Q: An arginine sits midway along a helix crowded with positive charge, in an RNA polymerase sigma-70 region 4 domain-containing protein from an Oscillospiraceae bacterium. The target sequence, possibly a single domain, is: MDKQEQKKQYLSAYLLQEAKIERLKRMIDKNPANEKLYKEYIEKSQKIRTEIEEKISAVDDELLSELLFQKYVFGHTLEQVGYIINYSKRQTERLHRKALEKLIL

The starting antibody Fv, numbered sequentially along each chain, is: VH: QVQLQQSGPELVKPGASVKMSCKASGYTFTDYDIGWVKQRTGQGLEWIGEILTFDGVAYYNEKFKDKATLTADKSSNTAYMQLSSLTSEDSAVYFCARSLSITLNYLAYWGQGTTVTVSS VL: DIELTQSPASLSASVGETVTITCRASGNVNGFFAWYQQKQGKSPQLLVYKASNLADGVPSRFSGSGSGTQYSLKINSLQPEDFGSYYCQHNYDSSNHTFGGGTKLEIK

Here is the predicted structure of the unmutated complex.
């Protein structure tokens, strides 16, 4: 797996953790006796999200950092990201590759 | 100072291939794109394509995708363009140019050009 | 593909005059637009990027404007060193014909 794909996989964990937190919150409502354990899992998932946000924020270009937030934190397609940041699809694909290059894991 | 030094003139026969170079200095080679532009004598500018130097991914004008091949060598800070199956229509000056910034791919710093002459 | 129609193809003007070169795109390029100058026998030079930003070292007598599909380059108080060819370019979503046809500016 090349470095670009490894970084995409890392960033894609953000929304997975978000879904896991939502499931765990519902499990607390259904099984209150397990609340302490489920809250520990929620905290671990929240930490992972925070670490990903910090890595994206550390990208040394405001536009490239924003692109990664829109794609991986807010779950937009690259076409939607292009509309948001005022770039064509082709330019947004080029910028996405540059953003992943600048991301340091 | 950003500098792009292109290889010298080429005199080639129809049907041959030619590979020209664009050596970069004065900046971090992998942070910027290299674009390529064709100009026939007395004619305008044609965009051939660009290469992202950090990973070698290239984008081509559809007109040139079967004519030109763009590569980059990070170890020597050099971009290359190969032209194949040359015809008289390929006789031109070919420029390389560096992007303005990491994100803006306007062609801000230009090489001096490589003249290719295709003659039978 | 978005095509650029640049006009005029040639232009004669005197030192001190103000000239305007125009470029029309066949589709919206959303300000991803540039102007280049090329003096005879030399490499092109970037004058304007993002429609209206002057590149470093470009005199303030040059200005770019426009949005959407219509863009212009204005040269106030034309100087002898300004003659040459001018090209518009978009880099919005191009795969072909990213440069306009050019305008040859000649001094009367």
């Amino acid at each position: 797996m090349d470095k670009q794909e490894q970084k995409k996989q890392y960033l894609s964990a953000y929304l997975l953790q978000e879904a896991k937190i939502e499931r765990l919150k519902r499990m607390i409502d259904k099984n209150p006796a397990n609340e302490k354990l489920y809250k520990e899992y929620i905290e671990k998932s929240q930490k992972i999200r925070t670490e990903i946000e910090e890595k994206i924020s550390a990208v040394d270009d405001e536009l490239l950092s924003e692109l990664l937030f829109q794609k991986y934190v807010f779950g937009h397609t690259l076409e939607q990201v292009g509309y948001i940041i005022n770039y064509s699809k082709r330019q947004t694909e080029r910028l996405h590759r540059k953003a992943l290059e600048k991301l340091i894991l | 100072q950003v500098q792009l030094q292109q290889s010298g003139p080429e005199l080639v026969k129809p049907g041959a291939s030619v590979k020209m170079s664009c050596k970069a200095s004065g900046y971090t080679f992998t942070d910027y794109d290299i674009g390529w532009v064709k100009q026939r004598t007395g004619q305008g500018l044609e965009w051939i394509g660009e290469i992202l130097t950090f990973d070698g991914v290239a984008y081509y004008n559809e007109k040139f995708k079967d004519k030109a091949t763009l590569t980059a060598d990070k170890s020597s800070n050099t971009a290359y363009m190969q032209l194949s199956s040359l015809t008289s229509e390929d006789s031109a000056v070919y420029f390389c140019a560096r992007s303005l910034s990491i994100t803006l791919n306007y062609l801000a710093y230009w090489g001096q050009g490589t003249t290719v002459t295709v003659s039978s | 593909d978005i095509e650029l129609t640049q006009s005029p193809a040639s232009l004669s003007a005197s030192v001190g005059e103000t000239v305007t070169i125009t470029c029309r795109a066949s589709g919206n390029v959303n300000g991803f637009f540039a102007w280049y100058q090329q003096k005879q026998g030399k490499s092109p030079q970037l004058l304007v990027y993002k429609a209206s930003n002057l590149a470093d070292g470009v005199p303030s007598r040059f200005s770019g404007s426009g949005s959407g599909t219509q863009y212009s380059l204005k040269i106030n108080s034309l100087q002898p060193e300004d003659f040459g060819s001018y090209y518009c370019q978009h880099n919005y979503d191009s795969s072909n014909h990213t440069f306009g046809g050019g305008t040859k500016l000649e001094i009367k």

How do they meet?

A: That arginine is R94, flanked by R90, R97, K98 and K102. The heavy-chain loops cover this helix, while the light-chain loops reach its beginning and the preceding loop, N86 to S88. All structures and effects here are computed predictions of the interface, not measurements.

Q: What does heavy-chain T103M do in CDR-H3?

A: The modelled interface deteriorates sharply. T103 nestles against target L64 and L95 and hydrogen-bonds to the backbone at the contact with R94. Methionine may be too long for that spot, though the candidate has no reliable pose to show it.

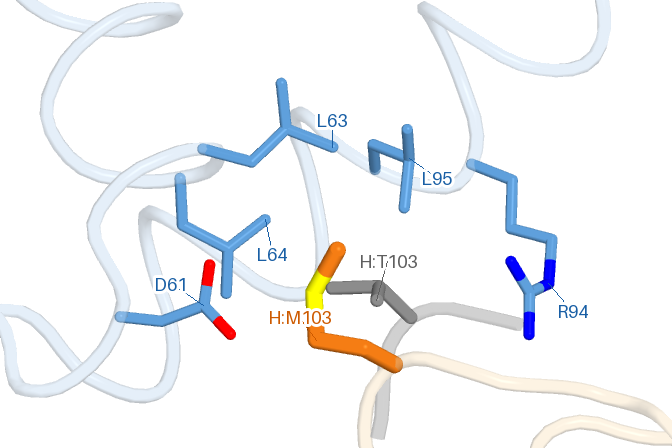
Heavy-chain T103M near target L64, R94 and L95, with the old side chain gray, the new one orange and target residues blue. Throughout, dashed lines are the polar contacts of just the one model drawn; the discussion ignores those that don't recur across predictions.

Q: And heavy-chain Y59K and I102M with light-chain D93Y?

A: They are expected to reduce affinity greatly. Y59 lies against target R90 and R94, I102 against K102, and D93 against S88. The new pose is uncertain. Adding a lysine and removing an acid plausibly suits this basic surface poorly, but no single mutation can be blamed.

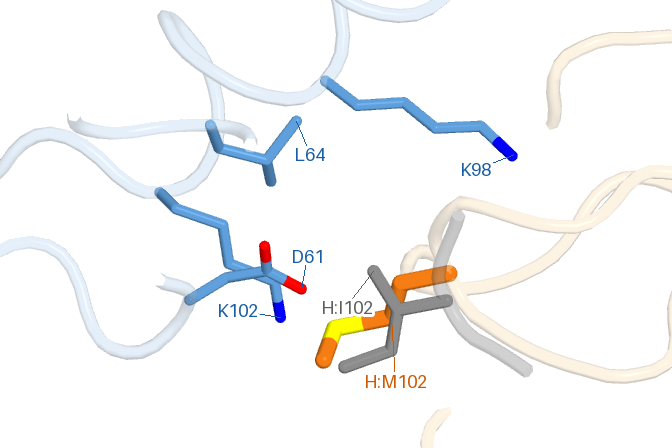
Heavy-chain I102M near target L64, K98 and K102.

Q: What about heavy-chain L52P and T103A?

A: The modelled interface deteriorates, leaving no dependable pose. L52, in CDR-H2, rests on target R94 and R97. Proline could distort that loop, and alanine may underfill the space beside L64 and L95.

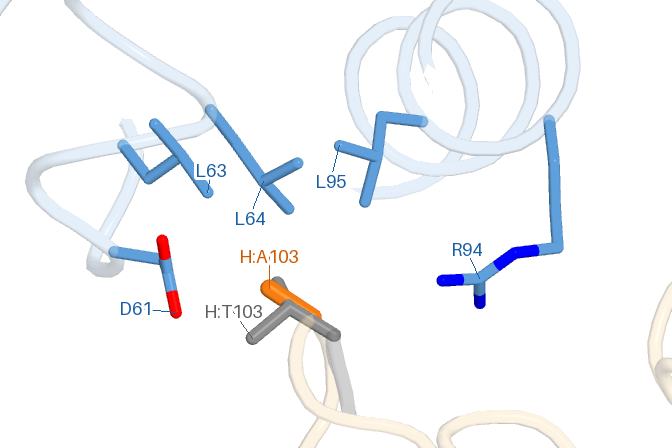
Heavy-chain T103A near target L64, R94 and L95.

Q: Suppose heavy-chain L52K comes with light-chain D93E?

A: A large reduction in affinity is expected. Lysine would put positive charge beside target R94 and R97, while glutamate lengthens the acid next to S88. Repulsion is plausible, but the pose is unresolved and the effects are inseparable.

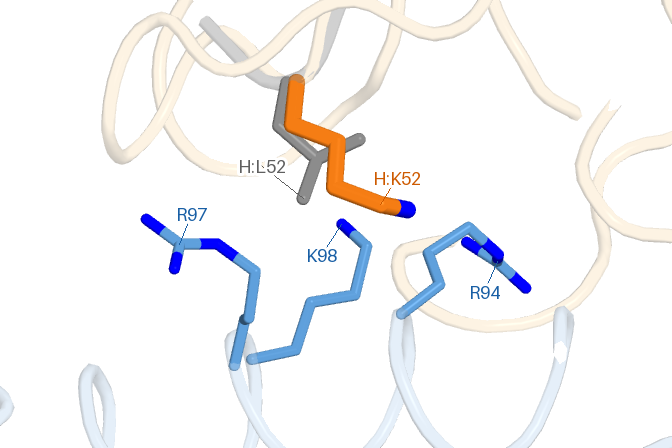
Heavy-chain L52K, overlaid on the earlier design's pose, near target R94, R97 and K98.

Q: How does light-chain S95T fare?

A: The modelled interface is essentially unchanged. This CDR-L3 serine only grazes target R90, and threonine makes no consistent contact, so little seems at stake. The reference stays.

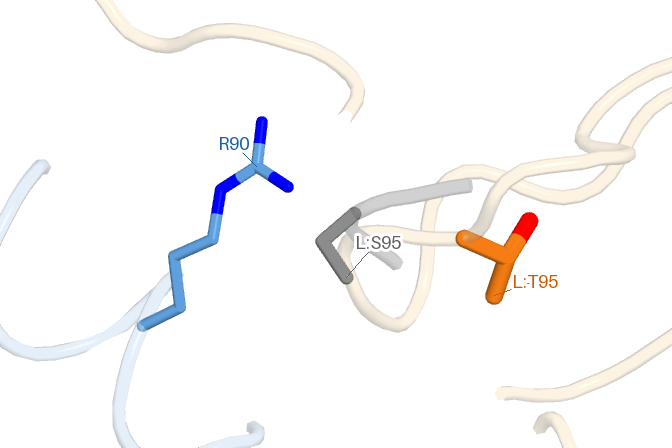
Light-chain S95T near target R90.

Q: What follows from heavy-chain F54L and Y59H?

A: The pair is expected to reduce affinity. F54 spreads over target R97, K98 and E101, and Y59 over R90 and R94. Broad aromatic rings suit long arginine and lysine side chains, so smaller replacements may cover them less well, although their placement is uncertain.

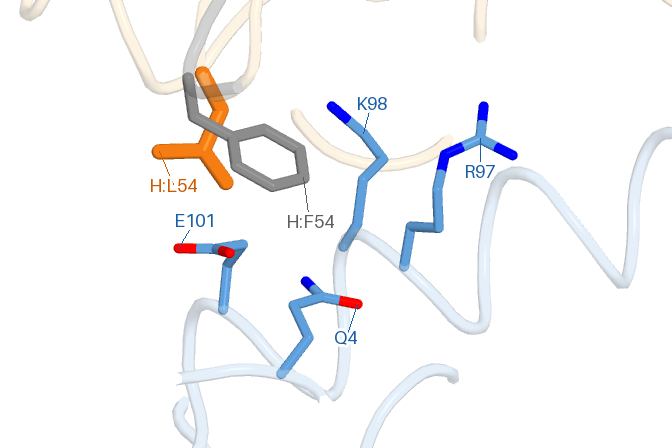
Heavy-chain F54L near target R97, K98 and E101.

Q: What about heavy-chain D55Q?

A: The modelled interface deteriorates badly. D55, in CDR-H2, forms a salt bridge with target R97. Neutral glutamine cannot, which probably explains why the candidate finds no convincing pose.

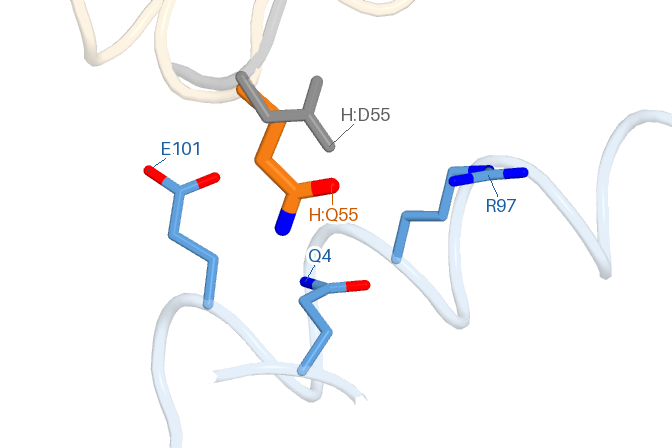
Heavy-chain D55Q near target R97 and E101.

Q: And heavy-chain D33N, in CDR-H1?

A: Expected affinity falls steeply. D33 forms salt bridges with target R94 and K98, and the candidate cannot be placed reliably. Asparagine has almost the same shape, so the charge itself appears to matter.

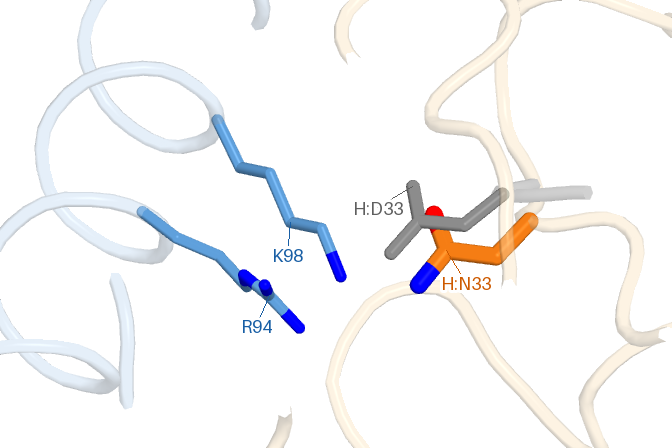
Heavy-chain D33N near target R94 and K98.

Q: How about heavy-chain F54W and I102T with light-chain S94G?

A: Together they make the modelled interface deteriorate. They enlarge the ring over target R97, shrink the side chain against K102, and add flexibility where S94 has a backbone hydrogen bond with R90. With the pose in doubt, their shares are unknown.

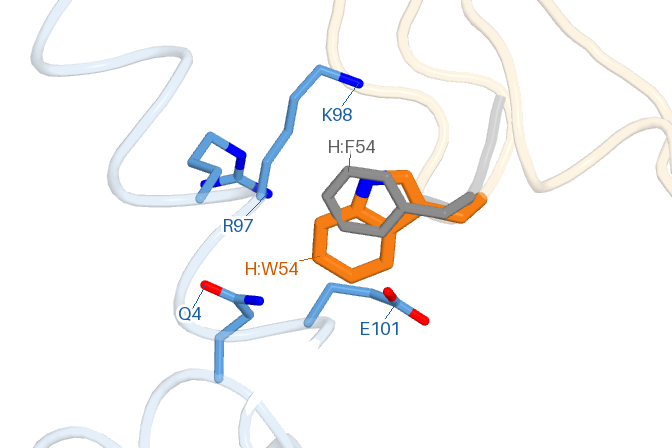
Heavy-chain F54W near target R97, K98 and E101.

Q: What does heavy-chain V57T do?

A: The modelled interface improves. Valine, in CDR-H2, simply leans on target R97. Threonine keeps that shape and contact, and adds a hydrogen bond to the arginine, the likely source of the gain. This becomes the reference.

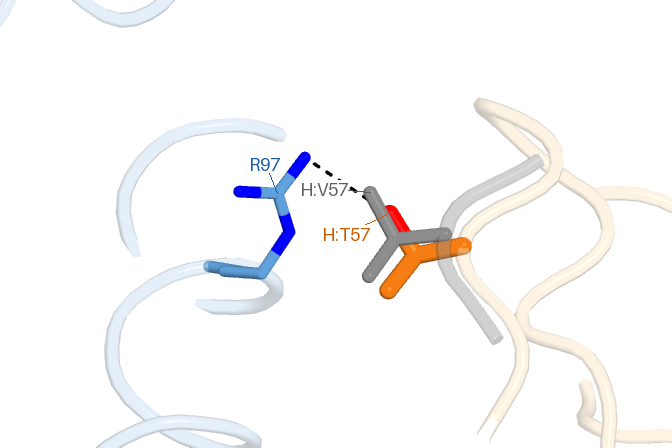
Heavy-chain V57T beside target R97.

Q: And heavy-chain F54W alone on that reference?

A: It is expected to reduce affinity severely, and no trustworthy pose emerges. Since leucine also appeared in a weaker-ranked candidate, phenylalanine may be the size that fits over target R97, K98 and E101.

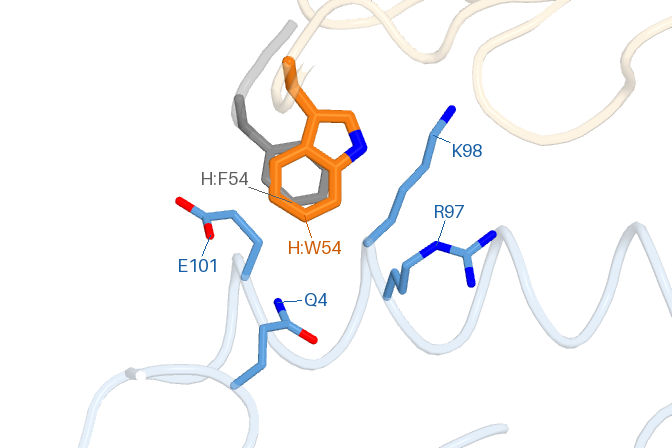
Heavy-chain F54W beside target R97, K98 and E101.

Q: What happens with heavy-chain L52F?

A: Here the modelled interface deteriorates. Leucine touches target R94, whereas phenylalanine meets K98 instead. Heavy-chain F54 loses R97 and K98, and D55 ends up near the like-charged E101. The ring seems to displace its neighbours.

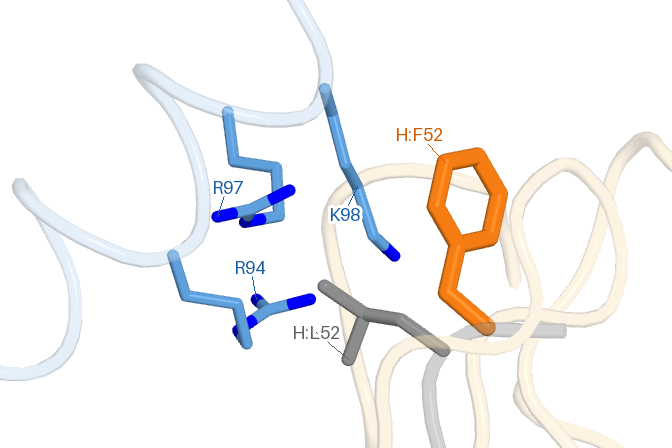
Heavy-chain L52F near target R94, R97 and K98.

Q: What about heavy-chain E50R with light-chain N91R?

A: Affinity is expected to drop substantially. E50, in CDR-H2, brushes target R94, and N91, in CDR-L3, has a backbone hydrogen bond with Q91. Bulky positive side chains facing this helix could crowd and repel it, though the new pose is unreliable.

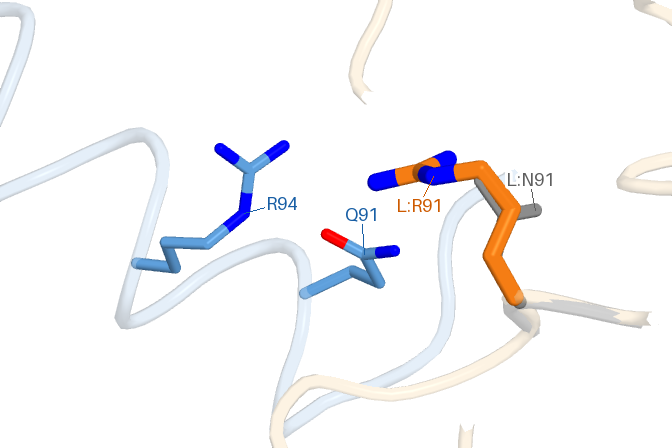
Light-chain N91R, overlaid on the earlier design's pose, near target Q91 and R94.

Q: And heavy-chain I102W and N105D, both in CDR-H3?

A: These are expected to enhance affinity. Tryptophan keeps isoleucine's backbone hydrogen bond with target K98 and its contact with K102, adds a hydrogen bond to the K98 backbone, and covers K98 and E101. Aspartate trades asparagine's hydrogen bond with Q91 for a salt bridge with R94. Heavy-chain L52 also reaches K98. Either mutation could be responsible, and both join the reference.

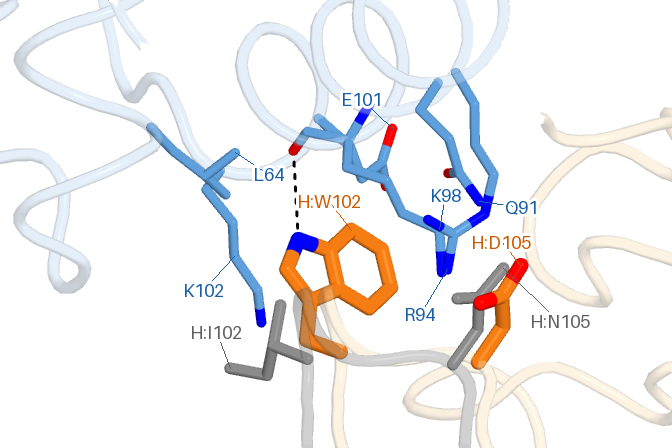
Heavy-chain I102W and N105D near target Q91, R94, K98, E101 and K102.

Q: How do heavy-chain L104D and light-chain Y92N fare?

A: With them the modelled interface improves. Position 104 only skims target Y87 and R94 either way, though aspartate's charge may suit the basic surroundings. Y92 contacts S88, while asparagine hydrogen-bonds to the backbone of N86 and S88 and also lies against Y87. Nearby contacts shift, with light-chain S94 leaving R94 and regaining its backbone bond with R90. Credit cannot be divided, and both are carried forward.

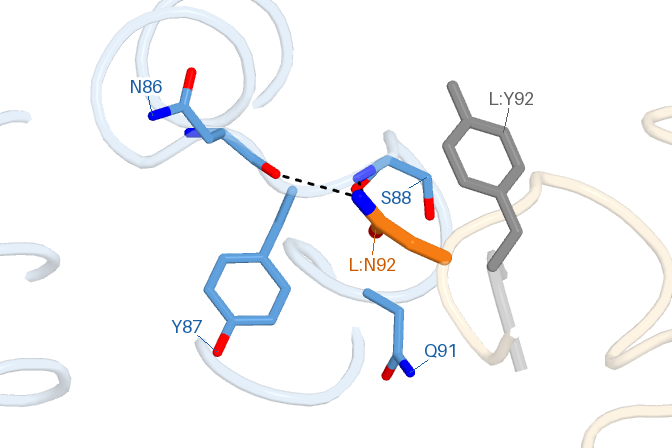
Light-chain Y92N beside target N86, Y87 and S88.

Q: What about light-chain F32D, F33L and H97S?

A: The combination is expected to enhance affinity, although the mutated residues' own contacts do not explain why. In CDR-L1, position 32 gives up target Y87 and scarcely reaches N86, while position 33 has no lasting contact. In CDR-L3, position 97 swaps a faint touch on Q91 for one on R90.

Elsewhere, heavy-chain E50 and D105 gain salt bridges with R90, and light-chain N91 gains a backbone hydrogen bond with it as S94 loses one. The smaller side chains perhaps let R90 settle nearer those acids. All three are kept.

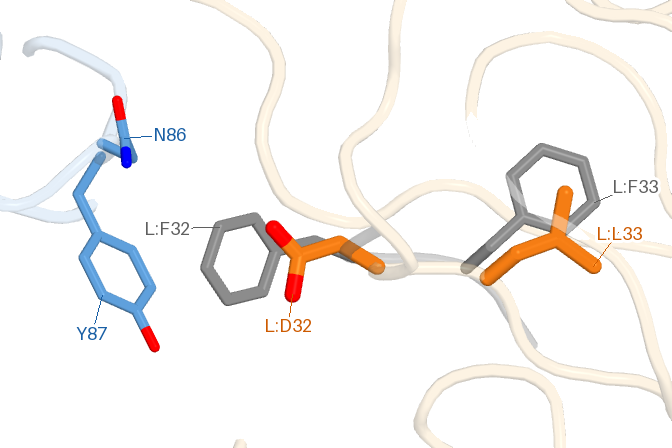
Light-chain F32D and F33L near target N86 and Y87.

Q: Which design comes out best overall?

A: That last candidate, whose modelled interface is confident and greatly improved over the start. It carries heavy-chain V57T, I102W, L104D and N105D, and light-chain F32D, F33L, Y92N and H97S: VH: QVQLQQSGPELVKPGASVKMSCKASGYTFTDYDIGWVKQRTGQGLEWIGEILTFDGTAYYNEKFKDKATLTADKSSNTAYMQLSSLTSEDSAVYFCARSLSWTDDYLAYWGQGTTVTVSS VL: DIELTQSPASLSASVGETVTITCRASGNVNGDLAWYQQKQGKSPQLLVYKASNLADGVPSRFSGSGSGTQYSLKINSLQPEDFGSYYCQHNNDSSNSTFGGGTKLEIK

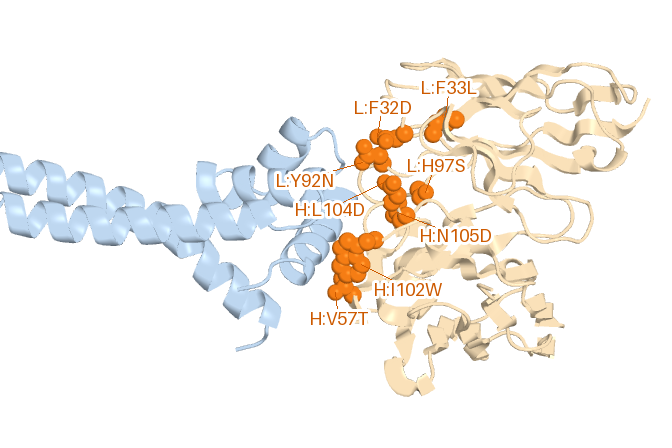
The whole final complex, with the target pale blue, the binder pale orange and side chains that differ from the start as orange spheres.

Q: So what does this target want from a binder?

A: The predictions favor acids facing its basic helix: heavy-chain D33 for target R94 and K98, D55 for R97, and E50 and D105 for R90 and R94. Around these they favor well-fitted cover from heavy-chain L52, F54, Y59 and W102, with small threonines at 57, hydrogen-bonding to R97, and at 103, against L64 and L95. Polar residues at light-chain positions 91 to 94 hold the stretch from target N86 to Q91, largely through backbone hydrogen bonds.

The predictions argue against neutralizing heavy-chain D33 or D55 and against enlarging L52, F54 or T103. Less directly, because those mutations came in combinations, they also discourage adding lysine or arginine opposite the helix.